The target was the bacterial XisI protein.

Target sequence: MDRINNYREIIQKIILSYTKIPYPDENIKLETVFDTQQDRYLLMIVGREKINSKYSATKRVHGCLIHVDIWDDKIWIQQDGTEEGIARDLLDAGITKDKIVLAFYDPQIREETGFAIA

Starting minibinder: MTVKELYRKPQDFGTQKALGKYLAAEGYSEKEIAIILQIKQNWDLFPEENKEKIARLALAMVEAQQ

Predicted starting complex, target first:
Amino acid sequence: MDRINNYREIIQKIILSYTKIPYPDENIKLETVFDTQQDRYLLMIVGREKINSKYSATKRVHGCLIHVDIWDDKIWIQQDGTEEGIARDLLDAGITKDKIVLAFYDPQIREETGFAIA
Amino acid sequence: MTVKELYRKPQDFGTQKALGKYLAAEGYSEKEIAIILQIKQNWDLFPEENKEKIARLALAMVEAQQ
């Protein structure tokens, strides 16, 4: 298995693991979007949330919790809405800091993190 | 503002949501809270010698946007 296919498998397993976390609202779903051709890996939160039980009103819940790309032989974390951070999950899976870009930080901050700058 | 909250251990709050509520009660803006939580998420993975610089850069970027 080449290195990029290994990254694909690791990223998909990590994102799938977050779909197992119980969500308290039955009208909220976690949806994965895996594009192995363009190497875009997303976890979306989608649904509606009750505002006030008296009025039965709801508000729209729609957002990206996780967005990971594979680009230029590195893993780019574009969005990370997890509690502990998926960078830790990648390191635990054996991927080194020099292959991970914390893309949600300003490049000046990235220079100081010990992770890849780009 | 100060970035002293970045040095507090995660166990002190239990969750990012709890830390966010604490920061709001302390008077931090939504922009300040977002950056603090984003940096805090990976804080223990950063080189110890660089943490103060990271905190200062993050704070400076919030101030530049205001």

Every structure and binding outcome described here was computed, and none was measured.

The first step put glutamate in place of the binder's Gln65, a helix 4 residue with no steady target contact. With this substitution, the complex was predicted to form about as readily. Glu65 made no lasting contact either, so the added charge probably had nothing to act on. The starting design remained the running best.

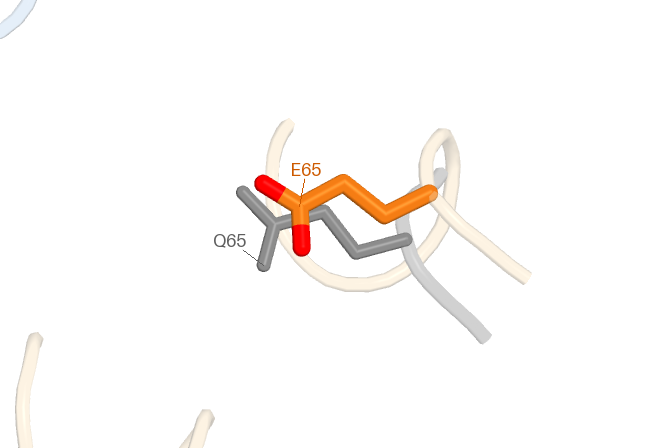
Glutamate in place of Gln65, with the old side chain gray and the new one orange; target residues, blue in these close-ups, are too distant to appear here. In every panel, a dashed line is a polar contact in that particular model; the text goes by what most predictions agree on, which may be fewer bonds.

The next step combined glutamine in place of Glu48 with glutamate in place of both Ala60 and Gln65, all helix 4 positions without a steady hold on the target. I'd call the set neutral for predicted binding, and it was not kept. The new side chains also stayed clear of the interface, which likely explained the indifference.

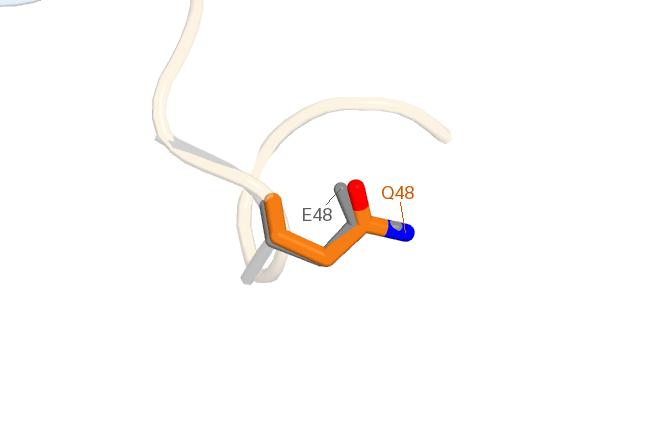
Glutamine in place of Glu48, with no target residue near enough to draw.

Lysine then went in place of Pro47, a binder loop residue resting on the target's Thr113. According to the prediction, this made the binder worse at holding the target. Lys47 formed a backbone-to-backbone hydrogen bond with Thr113 and lay against the target's Gly114, while the binder's Asn50 gained a hydrogen bond to the target's Glu112. Losing proline's rigidity may have cost more than these contacts returned.

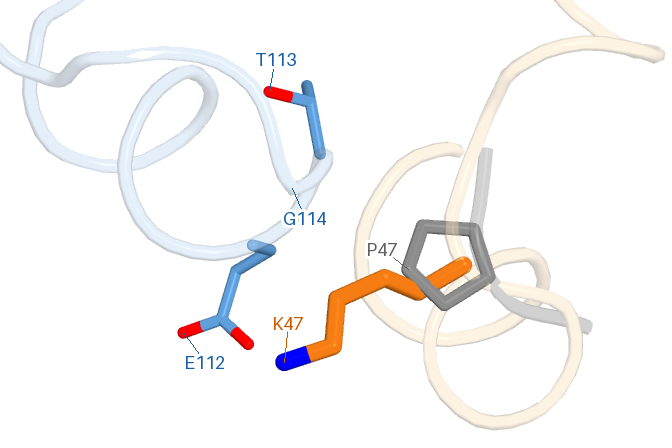
Lysine in place of Pro47, with target residues Glu112, Thr113 and Gly114.

Next came glutamate in place of Leu45, glycine in place of Asn50 and valine in place of Ile54. Leu45, in helix 3, had nestled against the target's Arg88, Leu91 and Phe115, with a backbone hydrogen bond to Lys97. In helix 4, Asn50 had hydrogen-bonded to the backbone of the target's Glu112, and Ile54 had leaned on Glu112 and Thr113. Together the substitutions severely compromised predicted affinity, and the binder could no longer be placed reliably. A charge in a greasy patch, a helix-loosening glycine and reduced packing were all plausible causes.

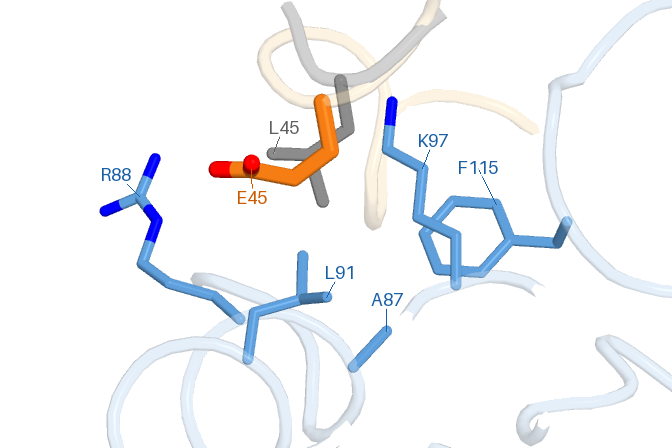
Glutamate in place of Leu45, with target residues Ala87, Arg88, Leu91, Lys97 and Phe115.

Lysine in place of Ile54 changed only the side chain lying on the target's Glu112 and Thr113. The thing to know about this substitution is that it greatly weakened the modelled interaction. No trustworthy binding arrangement emerged. Despite the acidic neighbor, the position apparently needed nonpolar packing more than a complementary charge.

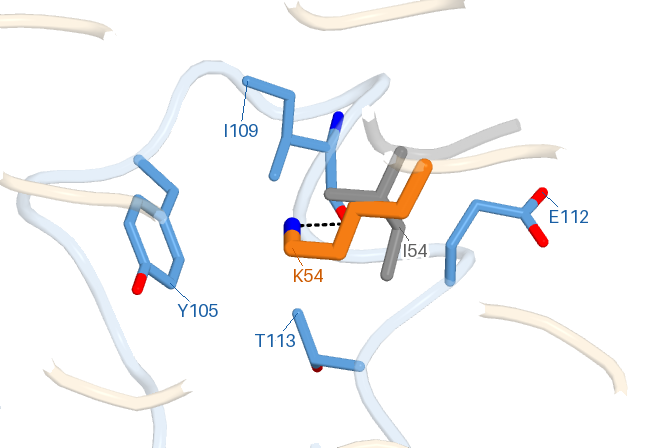
Lysine in place of Ile54, with target residues Tyr105, Ile109, Glu112 and Thr113.

The following step put leucine in place of Gln41, alanine in place of Asn42 and serine in place of Ile54. Gln41, in helix 3, had hydrogen-bonded to the target's Asp80 and to the backbone of Asp80 and Thr82, while touching Gly85. Asn42 had hydrogen-bonded to the target's Tyr105, and Ile54 had rested on Glu112 and Thr113. The complex was predicted to form far less readily, and its geometry became uncertain. Leucine and alanine side chains cannot hydrogen-bond, and serine offers little packing surface, so any of them could have contributed.

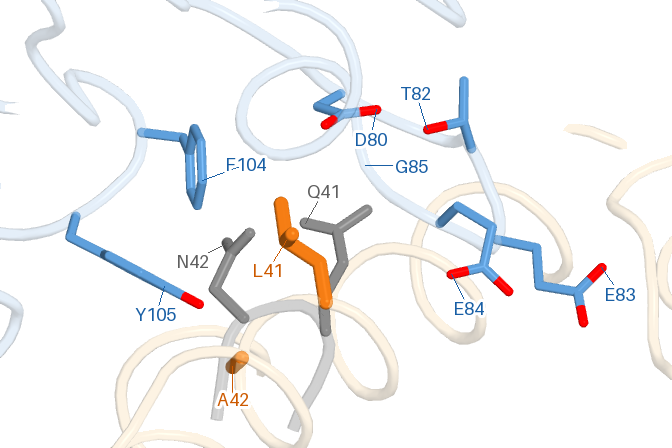
Leucine in place of Gln41 and alanine in place of Asn42, with target residues including Asp80, Thr82, Gly85 and Tyr105.

Valine was tried in place of Thr15, a binder loop residue that only grazed the target's Glu83. I'd call this a loser for predicted binding. Val15 brushed Glu83 just as lightly, but the binder shifted on the target. Threonine's hydroxyl may have helped shape the loop, since the target contacts offered no explanation.

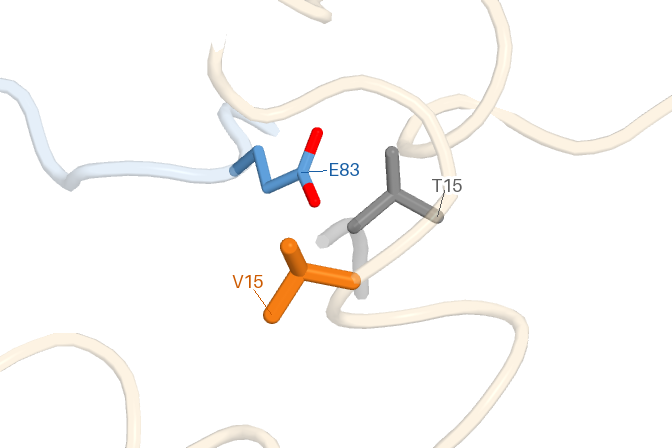
Valine in place of Thr15, with the target's Glu83.

Arginine went in place of Ile39, which sat in helix 3 against the target's Tyr105 and Ile109. According to the prediction, the binder became much worse at holding the target. Arg39 still touched Tyr105 and bonded to it through the backbone, but no longer reached Ile109. The binder's Asn42 lost its hydrogen bond to Tyr105, although its Phe46 picked up the target's Leu102 and Phe115. A long, charged side chain probably fitted this hydrophobic spot poorly.

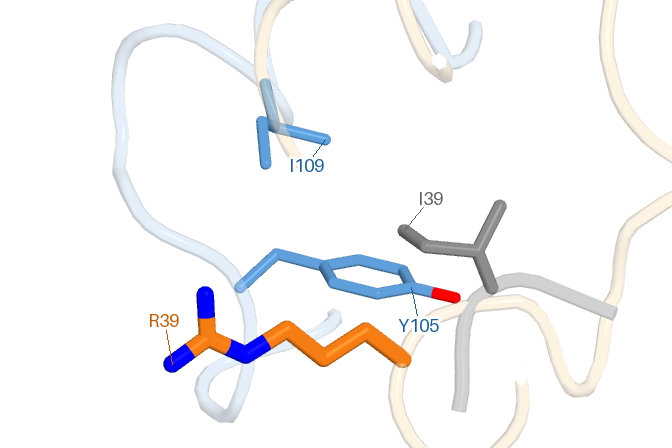
Arginine in place of Ile39, with target residues Tyr105 and Ile109.

Aspartate in place of Asn50 altered the amide that touched the target's Glu112 and hydrogen-bonded to its backbone. The substitution compromised predicted affinity. The bond vanished and Asp50 set a negative charge beside Glu112, while the binder's Leu45 gained contact with the target's Ala87. Exchanging a hydrogen-bond donor for a repelling charge was the likely cost.

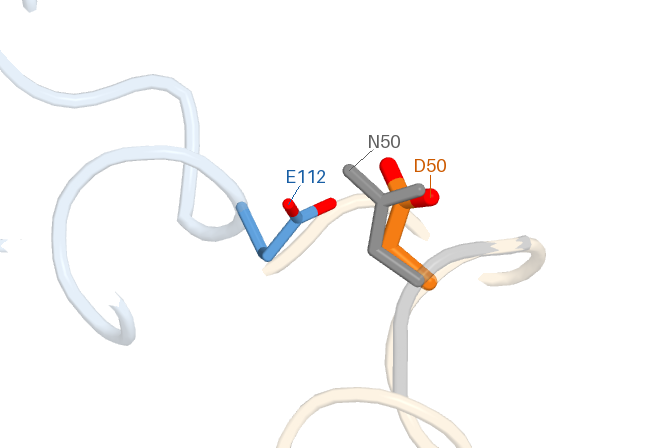
Aspartate in place of Asn50, with the target's Glu112.

Arginine was then put in place of Thr15, at the fringe of the target's Glu83. The thing to know here is that the modelled interaction weakened. Arg15 formed salt bridges with the target's Glu83 and Glu84, and the binder's Arg8 paired with the target's Glu49. As with valine, however, the binder moved, suggesting that threonine supported a placement worth more than exposed charge pairs.

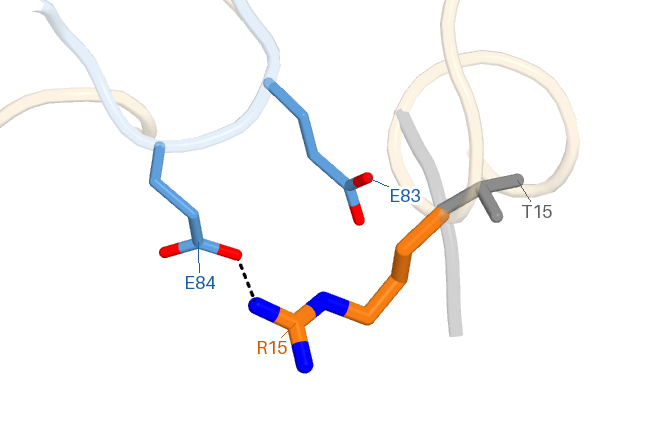
Arginine in place of Thr15, with target residues Glu83 and Glu84.

Another step brought valine in place of Gln38, methionine in place of Asn42 and leucine in place of Pro47. Gln38, in helix 3, had lain along the target's Phe104 and Tyr105, with a backbone hydrogen bond to the latter. Asn42 had also bonded to Tyr105, and Pro47 had touched Thr113. With these changes, the complex was expected to form far less readily, and no dependable docking was found. Lost polar bonding, altered packing or a looser loop could each have been responsible.

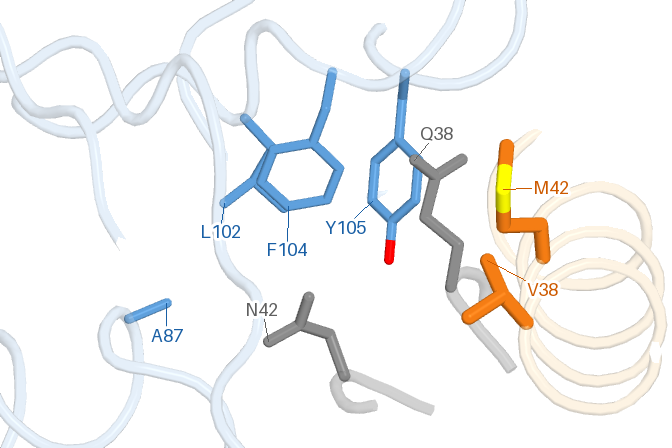
Methionine in place of Asn42 and valine in place of Gln38, laid onto the earlier design's pose, with target residues Ala87, Leu102, Phe104 and Tyr105.

Tryptophan in place of Phe46 enlarged a binder loop residue that pressed on the target's Tyr105 and Thr113. I'd count it a loser for computed binding. Trp46 touched the same residues, so the contacts did not account for the drop. The larger ring may simply have fitted less comfortably.

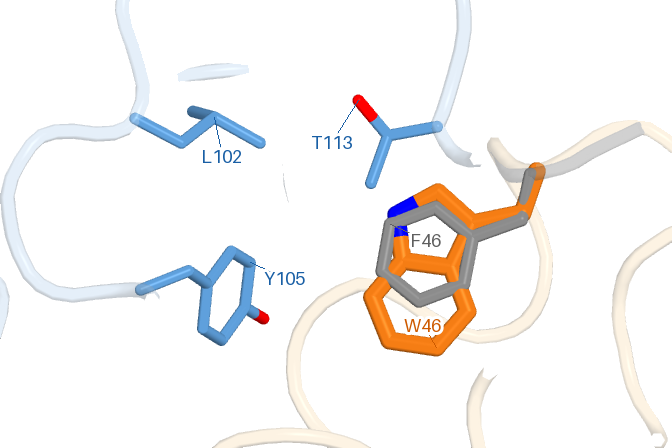
Tryptophan in place of Phe46, with target residues Leu102, Tyr105 and Thr113.

Glutamate then went in place of Gln11 and Asp12 in helix 1 and Ala60 in helix 4, none of which steadily touched the target. According to the prediction, this made the binder better at holding the target, and the variant became the running best. The glutamates formed no lasting contacts, while the binder's Asp44 lost its salt bridge to the target's Arg88 and its Leu57 came away from Ile109. An effect on the binder's own fold or charge was possible, but the contacts left the gain unexplained and no single substitution could be credited.

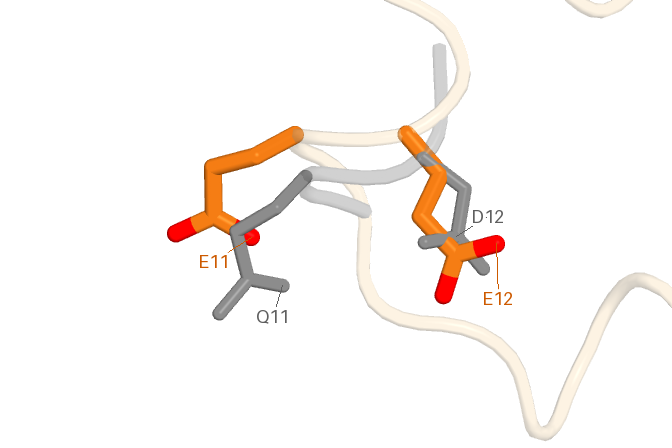
Glutamate in place of Gln11 and Asp12, with no target residue near enough to draw.

On this new background, phenylalanine was put in place of Ile39, which now rested only on the target's Tyr105. The substitution lowered predicted affinity. Phe39 reached both Tyr105 and Ile109, and the contacts of the binder's Asp44 and Leu57 returned, but its Met61 lost the target's Asp106, Gln108 and Ile109. Taken with the arginine result, this suggested a site suited to a compact hydrophobic side chain.

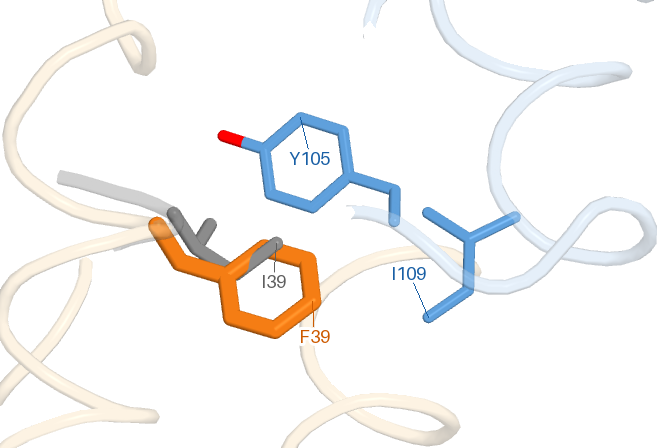
Phenylalanine in place of Ile39, with target residues Tyr105 and Ile109.

Arginine went in place of Met61, which lay in helix 4 across the target's Asp106, Gln108 and Ile109. The thing to know about this change is that it weakened the computed interaction. Arg61 made a salt bridge with Asp106 and a hydrogen bond to Gln108 but gave up Ile109. The binder's Ile39 and Leu57 regained Ile109, and its Asp44 regained Arg88. The new polar bonds perhaps failed to repay the cost of stripping water from charged groups.

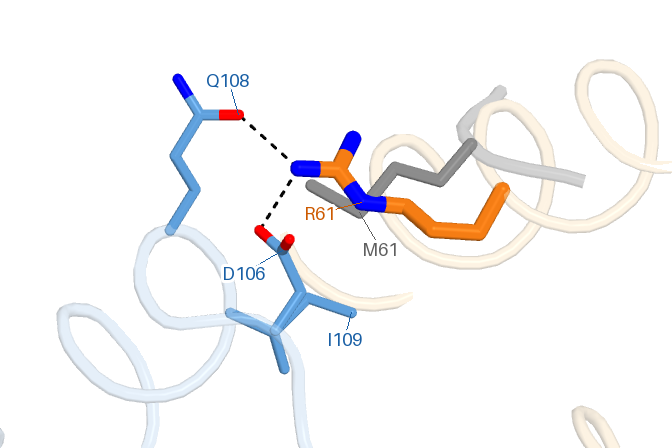
Arginine in place of Met61, with target residues Asp106, Gln108 and Ile109.

Asparagine in place of Gln41 shortened the side chain that hydrogen-bonded to the target's Asp80 and Thr82 and touched Gly85. After this substitution, the complex was predicted to form far less readily. Asn41 kept only an existing backbone hydrogen bond to the target's Arg88. With one methylene fewer, the amide apparently could not reach its partners.

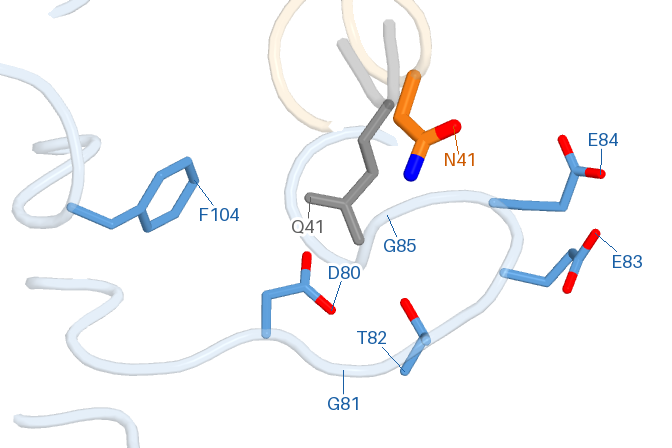
Asparagine in place of Gln41, with target residues Asp80 through Gly85 and Phe104.

Leucine was put in place of Pro10, a helix 1 residue with no steady target contact. I'd call it a winner for predicted binding, and it joined the earlier glutamates in the running best. Leu10 stayed off the target, but the binder's Gln16 gained hydrogen bonds to the backbone of the target's Thr82 and Glu83, and the backbone of its Lys17 bonded to Glu83. Meanwhile the binder's Ile54 lost Thr113, and its Met61 lost Asp106 and Gln108. Removing proline may have let helix 1 settle differently, bringing the start of helix 2 against the target's loop.

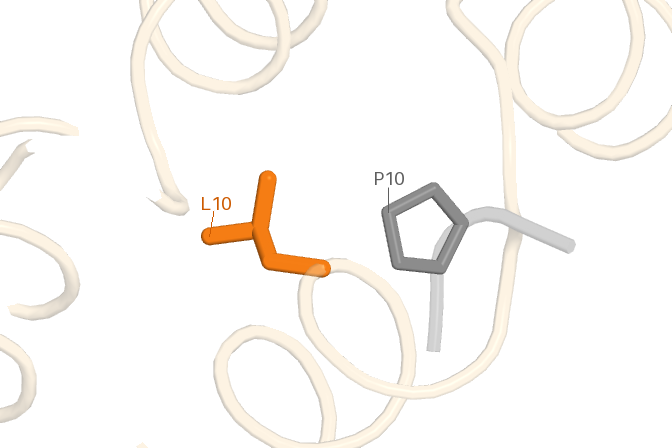
Leucine in place of Pro10, with the old binder laid onto the new pose and no target residue near enough to draw.

Methionine went in place of Leu57, which by then lay in helix 4 against the target's Gln108 and Ile109. According to the prediction, the binder was no better or worse at holding the target, and leucine stayed. Met57 kept those contacts and added the target's Glu112, suggesting that either nonpolar side chain could cover this surface.

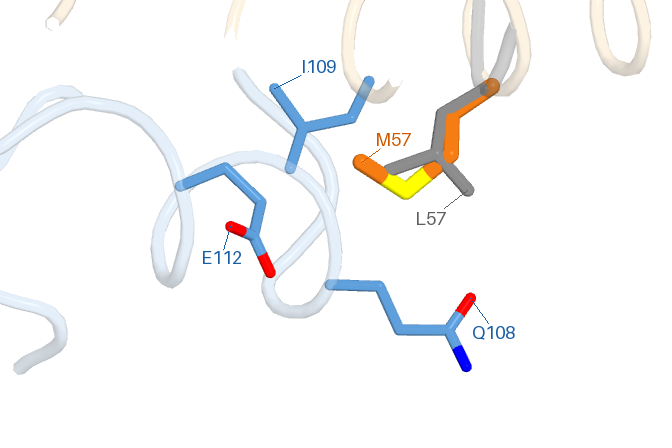
Methionine in place of Leu57, with target residues Gln108, Ile109 and Glu112.

A further step combined glycine in place of Asn42, tyrosine in place of Lys53 and methionine in place of Ile54. Asn42 had hydrogen-bonded to the target's Tyr105, while Lys53 and Ile54 had both touched Glu112, the lysine through a salt bridge as well. The combination badly compromised predicted affinity. Gly42 only skimmed the target's Arg88 and Tyr105, Tyr53 and Met54 still met Glu112, and the binder's Phe46 gained the target's Phe115. The lost hydrogen bond and salt bridge were likely suspects, though the effects could not be separated.

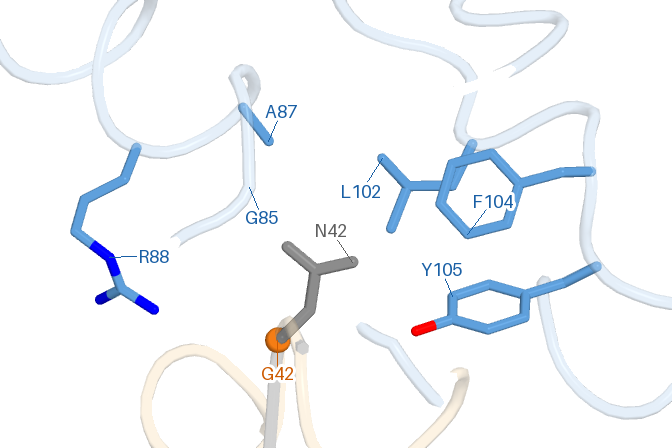
Glycine in place of Asn42, with target residues Gly85, Ala87, Arg88, Leu102, Phe104 and Tyr105.

The best design overall carried leucine in place of Pro10 and glutamate in place of Gln11, Asp12 and Ala60. Its predicted binding was far better than the start's, with a confidently modelled interface.

Final minibinder: MTVKELYRKLEEFGTQKALGKYLAAEGYSEKEIAIILQIKQNWDLFPEENKEKIARLALEMVEAQQ

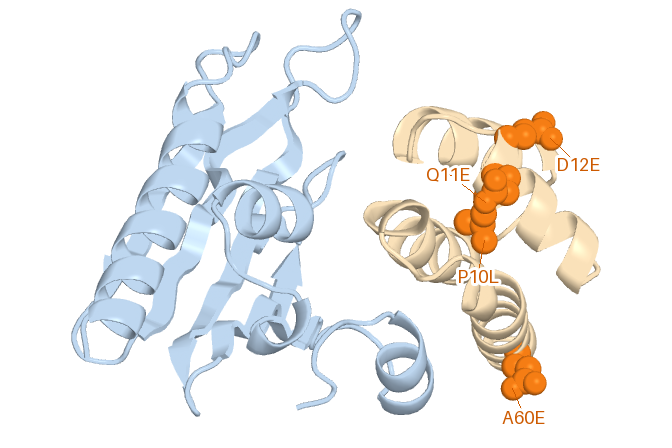
The final complex, with the target pale blue, the binder pale orange and the side chains that differ from the start shown as orange spheres.

Against XisI, the predictions favored precise hydrogen bonding to the target's loop from Asp80 to Gly85. The binder's Gln41 needed its full reach, with Gln16 and the Lys17 backbone gripping nearby. Around the target's Tyr105 and Ile109, they favored a compact hydrophobic residue at binder position 39 and phenylalanine over tryptophan at 46, while position 57 accepted leucine or methionine. The binder's Gln38 and Asn42 also held Tyr105, and its Leu45 and Asp44 met the patch around Arg88, although none of these was tested alone. Near the target's Glu112 and Thr113, the preferred arrangement was proline at binder position 47, a neutral amide at 50 and isoleucine at 54, with Lys53 supplying a salt bridge.

The predictions argued against placing charges at the packing positions 39, 54 and 61, setting an acid beside the target's Glu112, or replacing the binder's Thr15 with valine or arginine. Extra contacts alone were a poor guide. The computed gains came from keeping the interface side chains and changing positions that never steadily touched the target.